Design review of a nanobody against the exodeoxyribonuclease 7 small subunit

The surface this nanobody covers consists of two helical stretches and the short loop between them, on the exodeoxyribonuclease 7 small subunit from Cyanophyceae. It mixes aromatic and aliphatic side chains with polar and charged ones. All structures and changes in binding described here are computed, with none measured in an experiment.

Target sequence: MSDSTRTSRRKSASVPNQEAWNYEVTVAKVEAIVNKIESGEMELASVFDEFNAAIEYLRQCENFLAQKRQQMNLVIHTLAEETESF

Starting nanobody: QVQLVESGGGLVQAGGSLRLSCAASGRGFRELVAGWFRQAPGKERDIVAAIIWSTGQTYYADSVKGRFTISRDNAKNTVYLQMNSLKPEDTAVYYCNALLGDHESGESEYSWGQGTQVTVSS

Folding the sequences together gives this model.
Amino acid sequence: MSDSTRTSRRKSASVPNQEAWNYEVTVAKVEAIVNKIESGEMELASVFDEFNAAIEYLRQCENFLAQKRQQMNLVIHTLAEETESF
Amino acid sequence: QVQLVESGGGLVQAGGSLRLSCAASGRGFRELVAGWFRQAPGKERDIVAAIIWSTGQTYYADSVKGRFTISRDNAKNTVYLQMNSLKPEDTAVYYCNALLGDHESGESEYSWGQGTQVTVSS
């Protein structure tokens, strides 16, 4: 360690945008928009943009779930290959 | 790519009626929200009415409530604006706008029509 003092750049590696993202929080945002629609509280001026935001939040949630399914599929394939001979 | 085409505009006397149509053409899309906007000379474009495609729930500007009705025809991918009791103040270019969803990706995008002129004479 030729750097003398403590500012460990490795330890402060930037947080990817995804580390602040949360599935349950995003579902709650969708639920809030749906509640506005169902209650009639949504303003005309907001209808397009709020609906578009809900679609984007749902897409984020679907991508997260797809990533988790892919990770699980890789684990399953790895376990199956551990018993395989060439 | 989706195209929106408005029709039904024209010249009408105050108190009269017109019906605007907005037909969507293209493949691989689903309409999510559709609406009508209008722009009078020298004014900003204002939203007039909107409909949520899946539920049929409708929204109206205060200035048109009770006089205008937005509706849709799922089989034709067409949105209508029935305009009754027209006033000279309703004179504007009317544009349809839709929020569209792509069947494959689930992404959404806005699409605008070219506009149709409505002129209400006193």
């Amino acid at each position: 360690m030729s750097d003398s003092t403590r500012t460990s750049r490795r330890k402060s590696a930037s947080v990817p945008n995804q580390e602040a993202w949360n599935y349950e929080v995003t579902v709650a945002k969708v639920e809030a928009i749906v509640n506005k629609i169902e209650s009639g509280e949504m303003e005309l001026a907001s209808v397009f943009d709020e609906f578009n935001a809900a679609i984007e939040y749902l897409r984020q949630c679907e991508n997260f779930l797809a990533q988790k399914r892919q990770q699980m599929n890789l684990v399953i394939h790895t376990l199956a290959e551990e018993t395989e001979s060439f | 790519q989706v195209q929106l085409v408005e029709s039904g505009g024209g010249l009408v006397q105050a108190g009269g009626s017109l019906r605007l149509s907005c037909a969507a053409s293209g493949r691989g899309f689903r309409e999510l929200v559709a609406g009508w906007f209008r722009q009078a000379p020298g004014k900003e474009r204002d939203i007039v009415a909107a409909i949520i495609w899946s539920t049929g729930q409708t929204y109206y500007a205060d200035s048109v409530k009770g006089r205008f009705t937005i509706s849709r025809d799922n089989a034709k991918n067409t949105v209508y604006l029935q305009m009754n009791s027209l006033k000279p103040e309703d004179t504007a270019v009317y544009y349809c706008n839709a929020l569209l969803g792509d069947h494959e990706s689930g992404e959404s995008e806005y699409s605008w029509g070219q506009g149709t002129q409505v002129t209400v004479s006193s």

Numbering is sequential along each chain and follows no antibody scheme. Target residues are always labelled as such, and all others belong to the binder. At the start, CDR1 lies against target F48, F51 and I55, and CDR2 against target I37, M42, L44, V47 and F51. CDR3 meets target F48, D49, F51 and N52, while the framework touches target L44 and F48. Each candidate is made from the baseline, the best design so far, and compared with it.

The first candidate combines A50M, Y59V and N97G. In CDR2, A50 grazes target L44, V47 and F48, and Y59 rests on target M42, L44 and V47. N97 in CDR3 contacts target F48. The candidate ranks far lower and is dropped. No reliable complex emerges, so crowding at 50 and lost packing at 59 or 97 are only possible explanations.

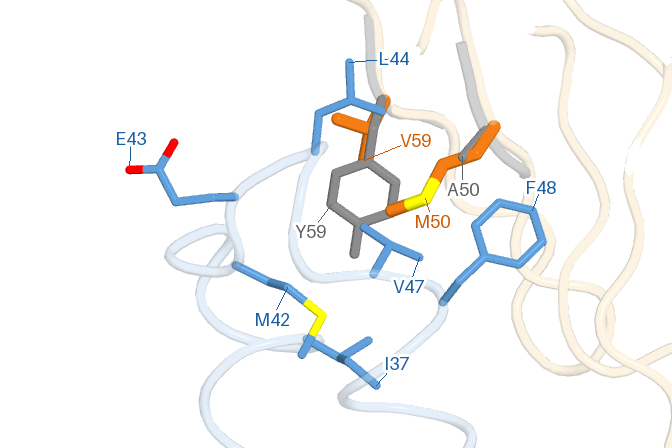
Y59V and A50M overlaid on the baseline pose near target M42, L44, V47 and F48, with old side chains gray, new ones orange and target residues blue. Each close-up shows one of several predicted models, with close polar atoms joined by dashes; the text goes by what most predictions agree on, which may be fewer bonds.

N97Y alone replaces the CDR3 asparagine that lies against target F48. It is predicted to strengthen binding and becomes the baseline. The tyrosine still meets target F48, while framework F37 loses its contact with that ring and I52 gains one with target V47. An aromatic side chain probably makes a better partner for phenylalanine than a small polar amide does.

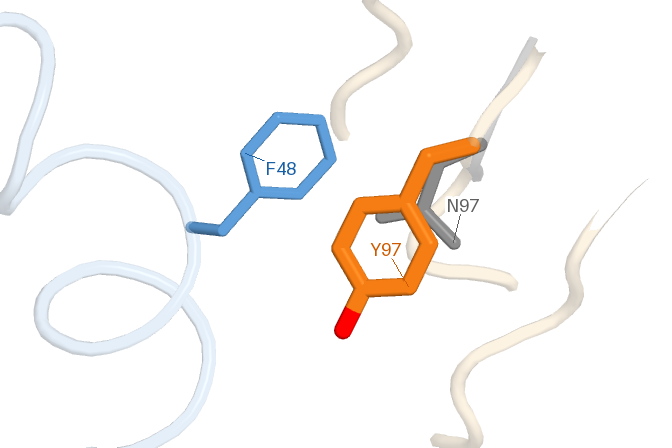
N97Y beside target F48.

L99I alters the CDR3 leucine that sits against target F48, F51 and N52. Predicted affinity decreases sharply, and leucine stays. The variant cannot be placed with confidence. Since the two residues match in size and are both hydrophobic, shape is the likely issue: isoleucine branches closer to the backbone.

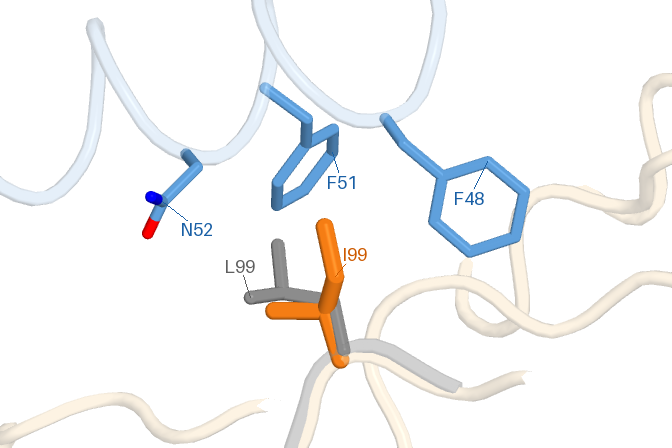
L99I on the baseline pose, with target F48, F51 and N52.

A50F, Y59W and Y110L come together. A50 and Y59 face the patch around target L44 and V47. Y110 in CDR3 lies against target F48 and N52 and hydrogen-bonds to target D49, N52 and the F48 backbone. The predicted effect is strongly negative, and the baseline stands. No dependable binding mode is found. Leucine cannot make the tyrosine's hydrogen bonds, and the larger rings may not fit, but these effects cannot be separated.

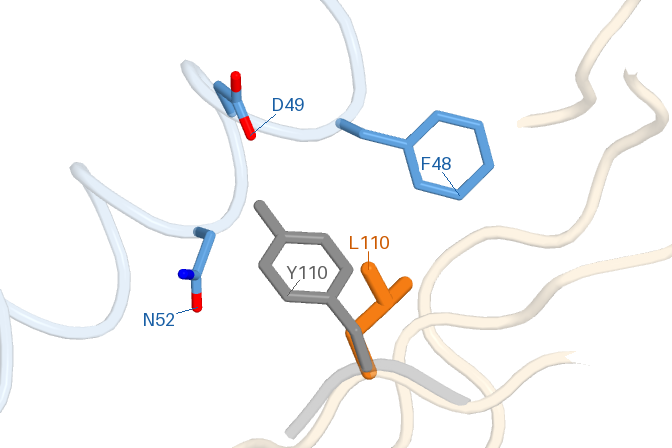
Y110L on the baseline pose, with target F48, D49 and N52.

V33N puts an amide in place of the CDR1 valine touching target F48 and F51. This is expected to be a much weaker binder and is set aside. Its placement is uncertain, but burying a polar group against two phenyl rings would plausibly cost it water contacts without supplying new hydrogen bonds.

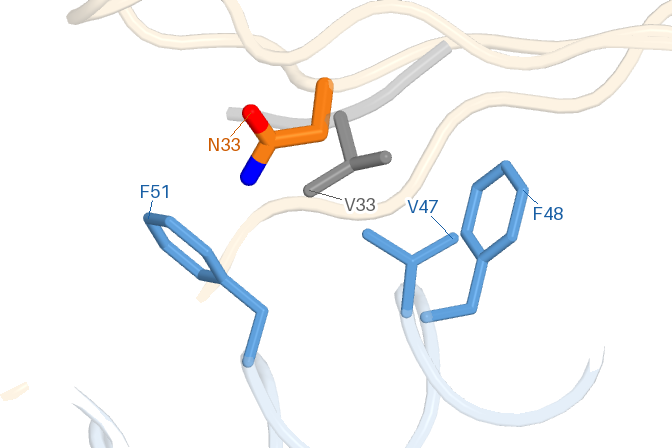
V33N on the baseline pose, with target V47, F48 and F51.

Y110R exchanges the tyrosine at target F48, D49 and N52 for a positively charged side chain. It ranks far below the baseline and is not kept. No convincing complex results. Although arginine could in principle pair with target D49, it probably cannot reproduce the rigid ring and positioned hydroxyl.

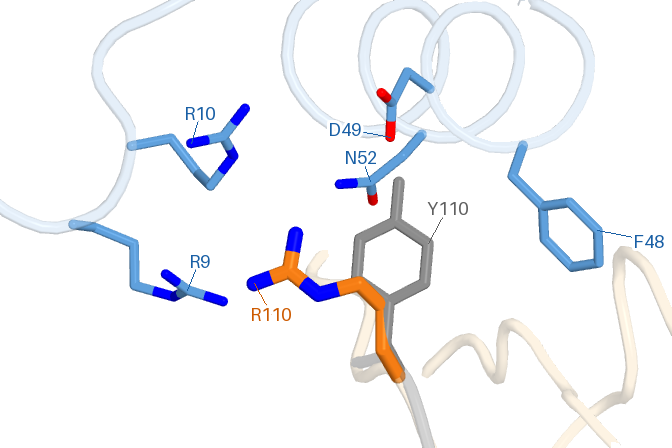
Y110R on the baseline pose, with target R9, R10, F48, D49 and N52.

Y110E places a negative charge at the same site, where tyrosine supplies both packing and hydrogen bonds. It is predicted to weaken binding greatly, so Y110 remains. The glutamate only brushes target T7. A50 gains contact with target F48, but I52 leaves target V47 and Q57 loses its hydrogen bond to the target I37 backbone. With both charges faring poorly, loss of the tyrosine itself is the simplest explanation.

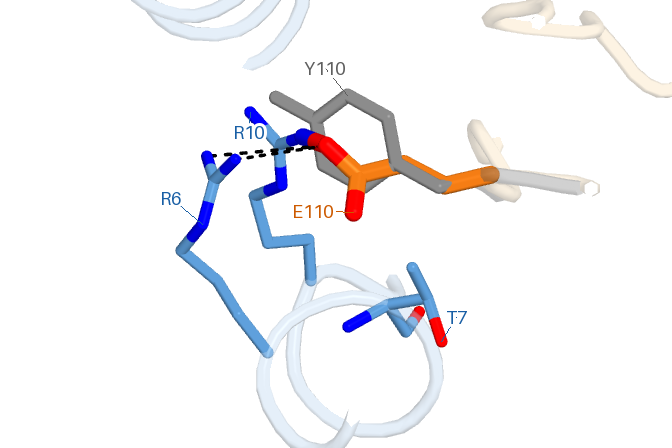
Y110E near target R6, T7 and R10, with the earlier binder overlaid on the new pose.

Y59L, G101I and S105T span two loops. Y59 covers target M42, L44 and V47, while in CDR3, G101 has no consistent contact and S105 grazes target R59. Predicted affinity increases, and all three mutations enter the baseline. L59 keeps the tyrosine's partners, I101 reaches target I55, and T105 has no lasting contact. V33 adds target V47, while L32 loses target F51 and I52 loses target I37. The new hydrophobic contact at 101 is a plausible contributor, though it is not tested alone.

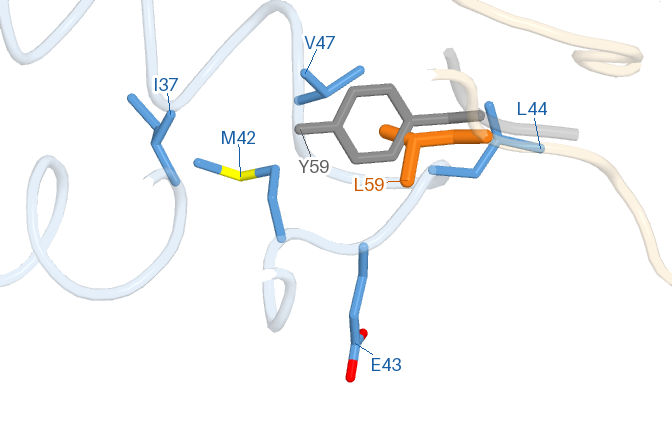
Y59L beside target M42, L44 and V47.

L99G removes the side chain now resting on target F51 and N52. The candidate ranks much lower and is discarded. It has no well-defined position on the target. Glycine probably leaves a gap and loosens CDR3, which together with L99I suggests a need for leucine's particular shape.

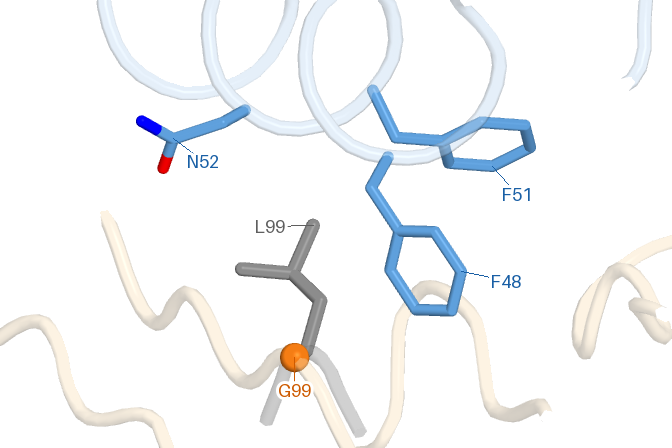
L99G on the baseline pose, with target F48, F51 and N52.

The next candidate carries A34L, I52W and L99T. A34 in CDR1 lightly touches target F48, I52 in CDR2 meets target V47 and F51, and L99 meets target F51 and N52. The predicted effect is large and negative, and nothing carries forward. No trustworthy complex is obtained. Losing L99 could be enough, given the earlier substitutions there, so the cost of added bulk at 34 and 52 is unresolved.

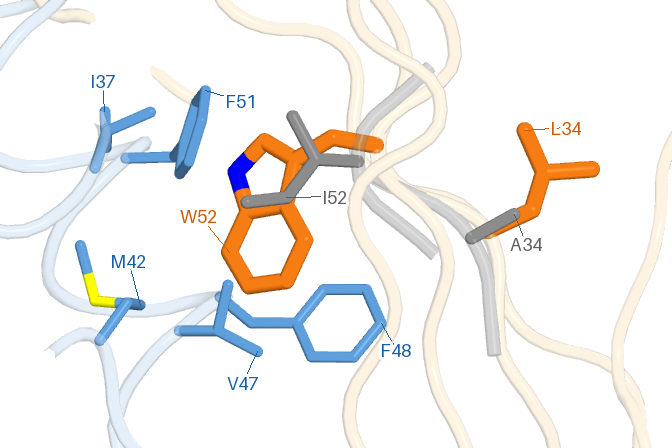
I52W and A34L on the baseline pose, with target I37, V47, F48 and F51.

A50T modestly enlarges the alanine that just reaches target L44, V47 and F48. Predicted affinity decreases steeply, and alanine is retained. The variant finds no reliable fit. The space beside this hydrophobic patch may be too tight for a branched side chain, or unsuited to a hydroxyl. A light contact need not mean spare room.

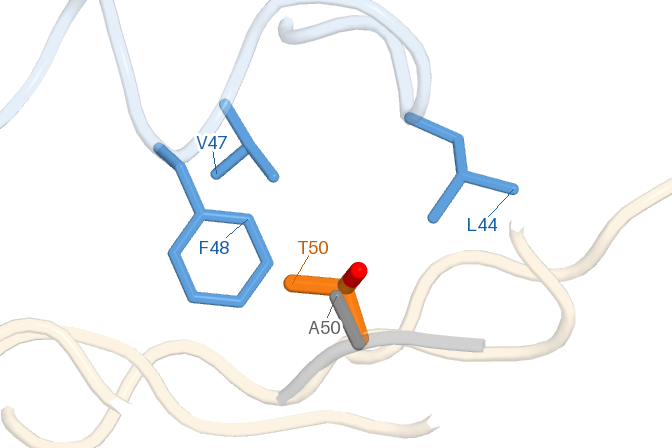
A50T on the baseline pose, with target L44, V47 and F48.

A34P, T105D and Y110R change an alanine grazing target F48, a threonine with no regular partner, and the tyrosine bonded to target F48, D49 and N52. A far weaker binder is expected, leaving the baseline unchanged. The binding geometry is unresolved. Y110R was already very costly alone, so little can be inferred about the other two.

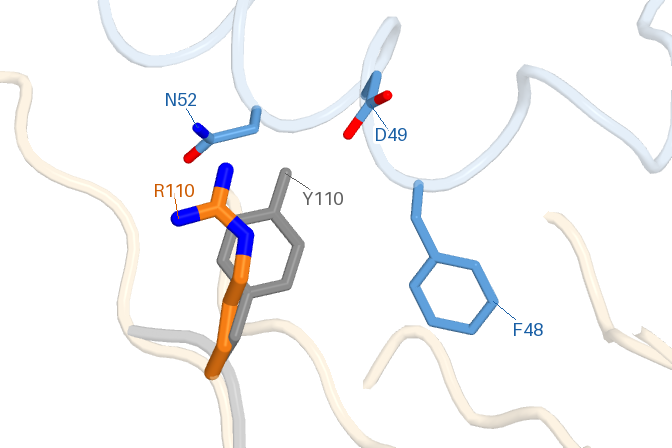
Y110R on the baseline pose, beside target F48, D49 and N52.

A34V, Q57M and S108H alter one residue in each CDR. A34 skims target F48, Q57 skims target I37 and G40, and S108 hydrogen-bonds to target N52. The set is predicted to weaken binding substantially and is dropped. Without a credible complex, crowding at 34 or loss of the serine's hydrogen bond remains conjecture.

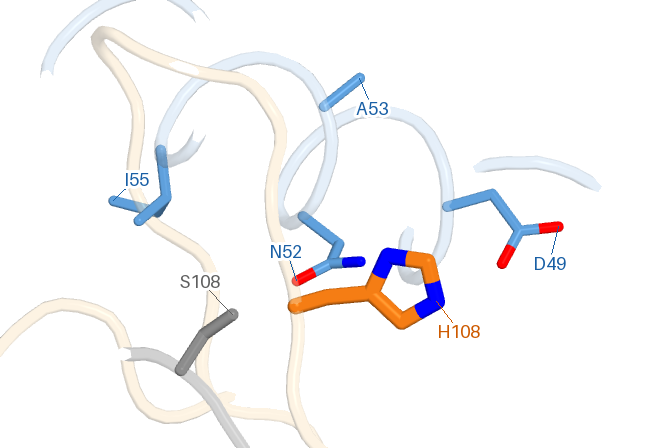
S108H on the baseline pose, with target D49, N52 and I55.

L32F, L59F and G106F introduce three phenylalanines. L32 in CDR1 rests on target I55, L59 covers target M42, L44 and V47, and G106 in CDR3 just reaches target I55. This candidate ranks far lower and is not adopted. Its position on the target is uncertain. Position 59 has already held a ring, so bulk at 32 or lost flexibility at 106 seems the likelier cause.

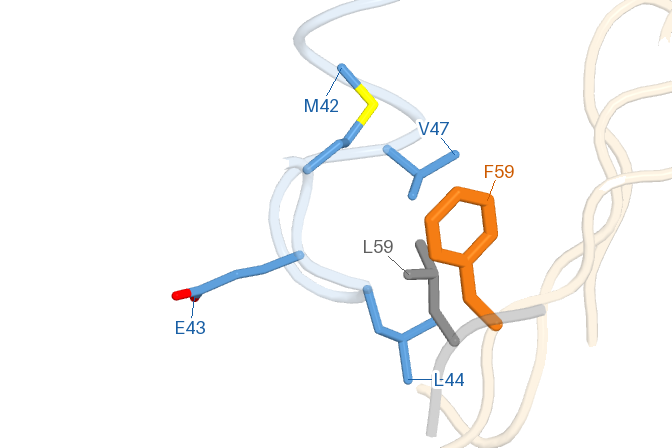
L59F beside target M42, E43, L44 and V47.

I52V, T55N and L59Y all fall in CDR2. I52 contacts target V47 and F51, T55 has no stable partner, and L59 lies on target M42, L44 and V47. The predicted effect is positive, making this the new baseline. V52 only grazes the target, but N55 meets target E38 and hydrogen-bonds to its backbone. The restored Y59 keeps leucine's contacts, adds target G40, and hydrogen-bonds to the backbone of target I37 and G40. S54 also bonds to target E38, L32 regains target F51, and A50 settles against target F48. The polar network at the helix end may explain the gain, though no single mutation can be credited.

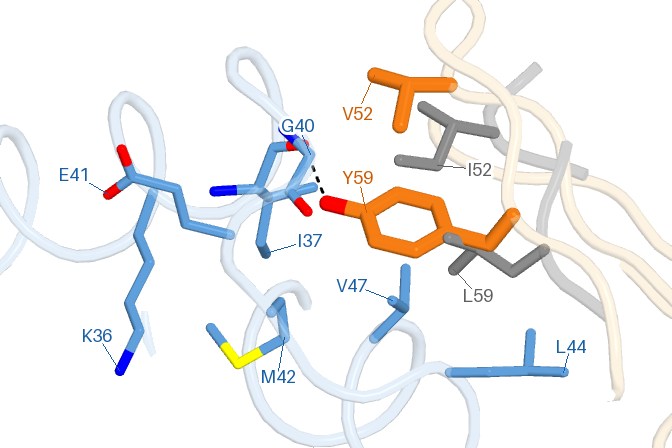
L59Y and I52V near target I37, G40, M42, L44 and V47.

R30I and E31P in CDR1 join T58P in CDR2, all at positions without sustained target contact. The candidate ranks about level with the baseline, which is kept. The new residues do not engage the target either, which probably explains why even two prolines make little difference.

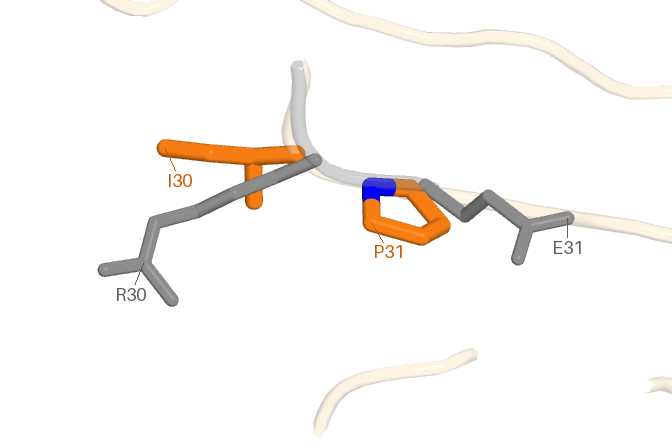
R30I and E31P, with no target residue close enough to draw.

S54Y, Y59D and Y110I each replace a hydroxyl-bearing residue. S54 bonds to target E38, Y59 to the backbone of target I37 and G40, and Y110 to target D49 and the F48 backbone. Predicted affinity decreases greatly, and the mutations are rejected. No clear binding mode remains. Removing both tyrosines probably sacrifices packing and hydrogen bonds in two parts of the interface at once.

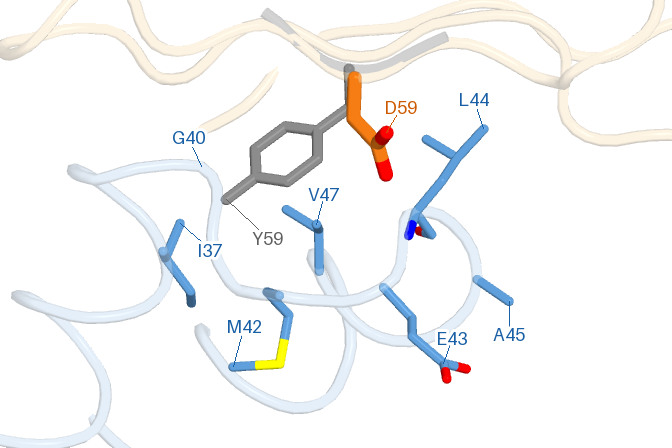
Y59D on the baseline pose, with target I37, G40, M42, L44 and V47.

L32I, V33I and I101P keep their positions nonpolar. L32 touches target F51 and I55, V33 touches target V47, F48 and F51, and I101 touches target I55. The result is expected to be a much weaker binder, and the baseline holds. I33 adds target I37, but I32 disengages and P101 only brushes target I55. Although F37 gains target F48 and Y59 gains packing against target I37, the unmutated Y110 loses its hold on target F48 and D49. Small changes of shape may thus disturb contacts elsewhere.

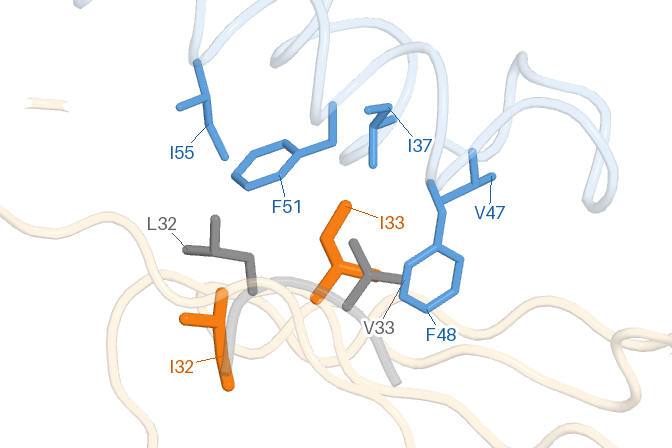
V33I and L32I near target I37, V47, F48, F51 and I55.

V52I, N55S and Y97D act on a valine grazing target I37, E38 and F51, the asparagine bonded to the target E38 backbone, and the tyrosine against target F48. The candidate ranks far lower and is not kept. I52 meets target I37 and F51, but S55 has no lasting contact, and S54 and Q57 lose their hydrogen bond and packing, respectively, with target E38. D97 still touches target F48, which gains F37 and L99 as neighbors and loses A50. A charge against that ring and the loosened CDR2 network are both plausible causes.

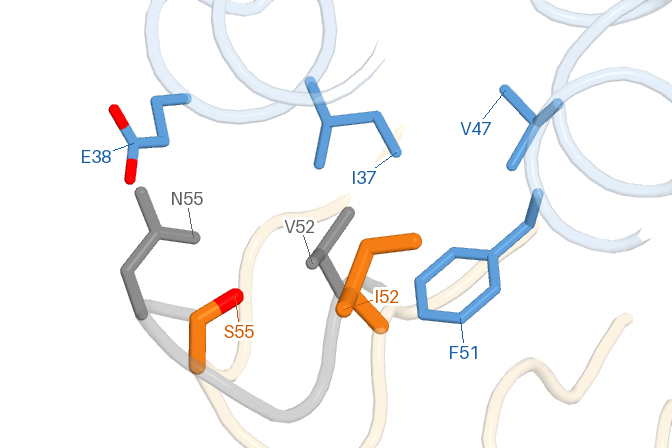
V52I and N55S near target I37, E38, V47 and F51.

The best design overall is the baseline established by I52V, T55N and L59Y. It differs from the start by I52V, T55N, N97Y, G101I and S105T, with position 59 back at tyrosine. It ranks far higher than the starting nanobody, and its interface is predicted with moderate confidence.

Final sequence: QVQLVESGGGLVQAGGSLRLSCAASGRGFRELVAGWFRQAPGKERDIVAAIVWSNGQTYYADSVKGRFTISRDNAKNTVYLQMNSLKPEDTAVYYCYALLIDHETGESEYSWGQGTQVTVSS

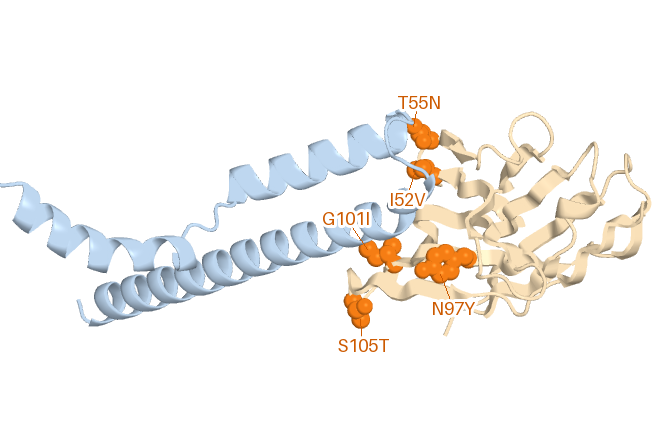
The final complex, with the target pale blue, the binder pale orange and side chains that differ from the start as orange spheres.

The predictions favor a closely fitted hydrophobic surface around target V47, F48 and F51: valine at 33, a small alanine at 50, tyrosine at 97 and leucine at 99, supported by framework I47. L32 and I101 extend it to target I55. Around this core they favor neutral hydrogen-bonding side chains, with Y110 at target D49 and the F48 backbone, S108 at target N52, and S54, N55 and Y59 along target I37 to G40. Leucine can also cover the patch under position 59, but without those hydrogen bonds.

The evidence is clearest at 33, 50, 97, 99 and 110, where mutations are tested singly; the other preferences rest on combinations and modelled contacts. The predictions argue against a polar amide at 33, enlarging A50, reshaping or removing the L99 side chain, and replacing Y110 with either charge. Positions 30, 31 and 58 appear to tolerate change, with no predicted gain from the substitutions tried.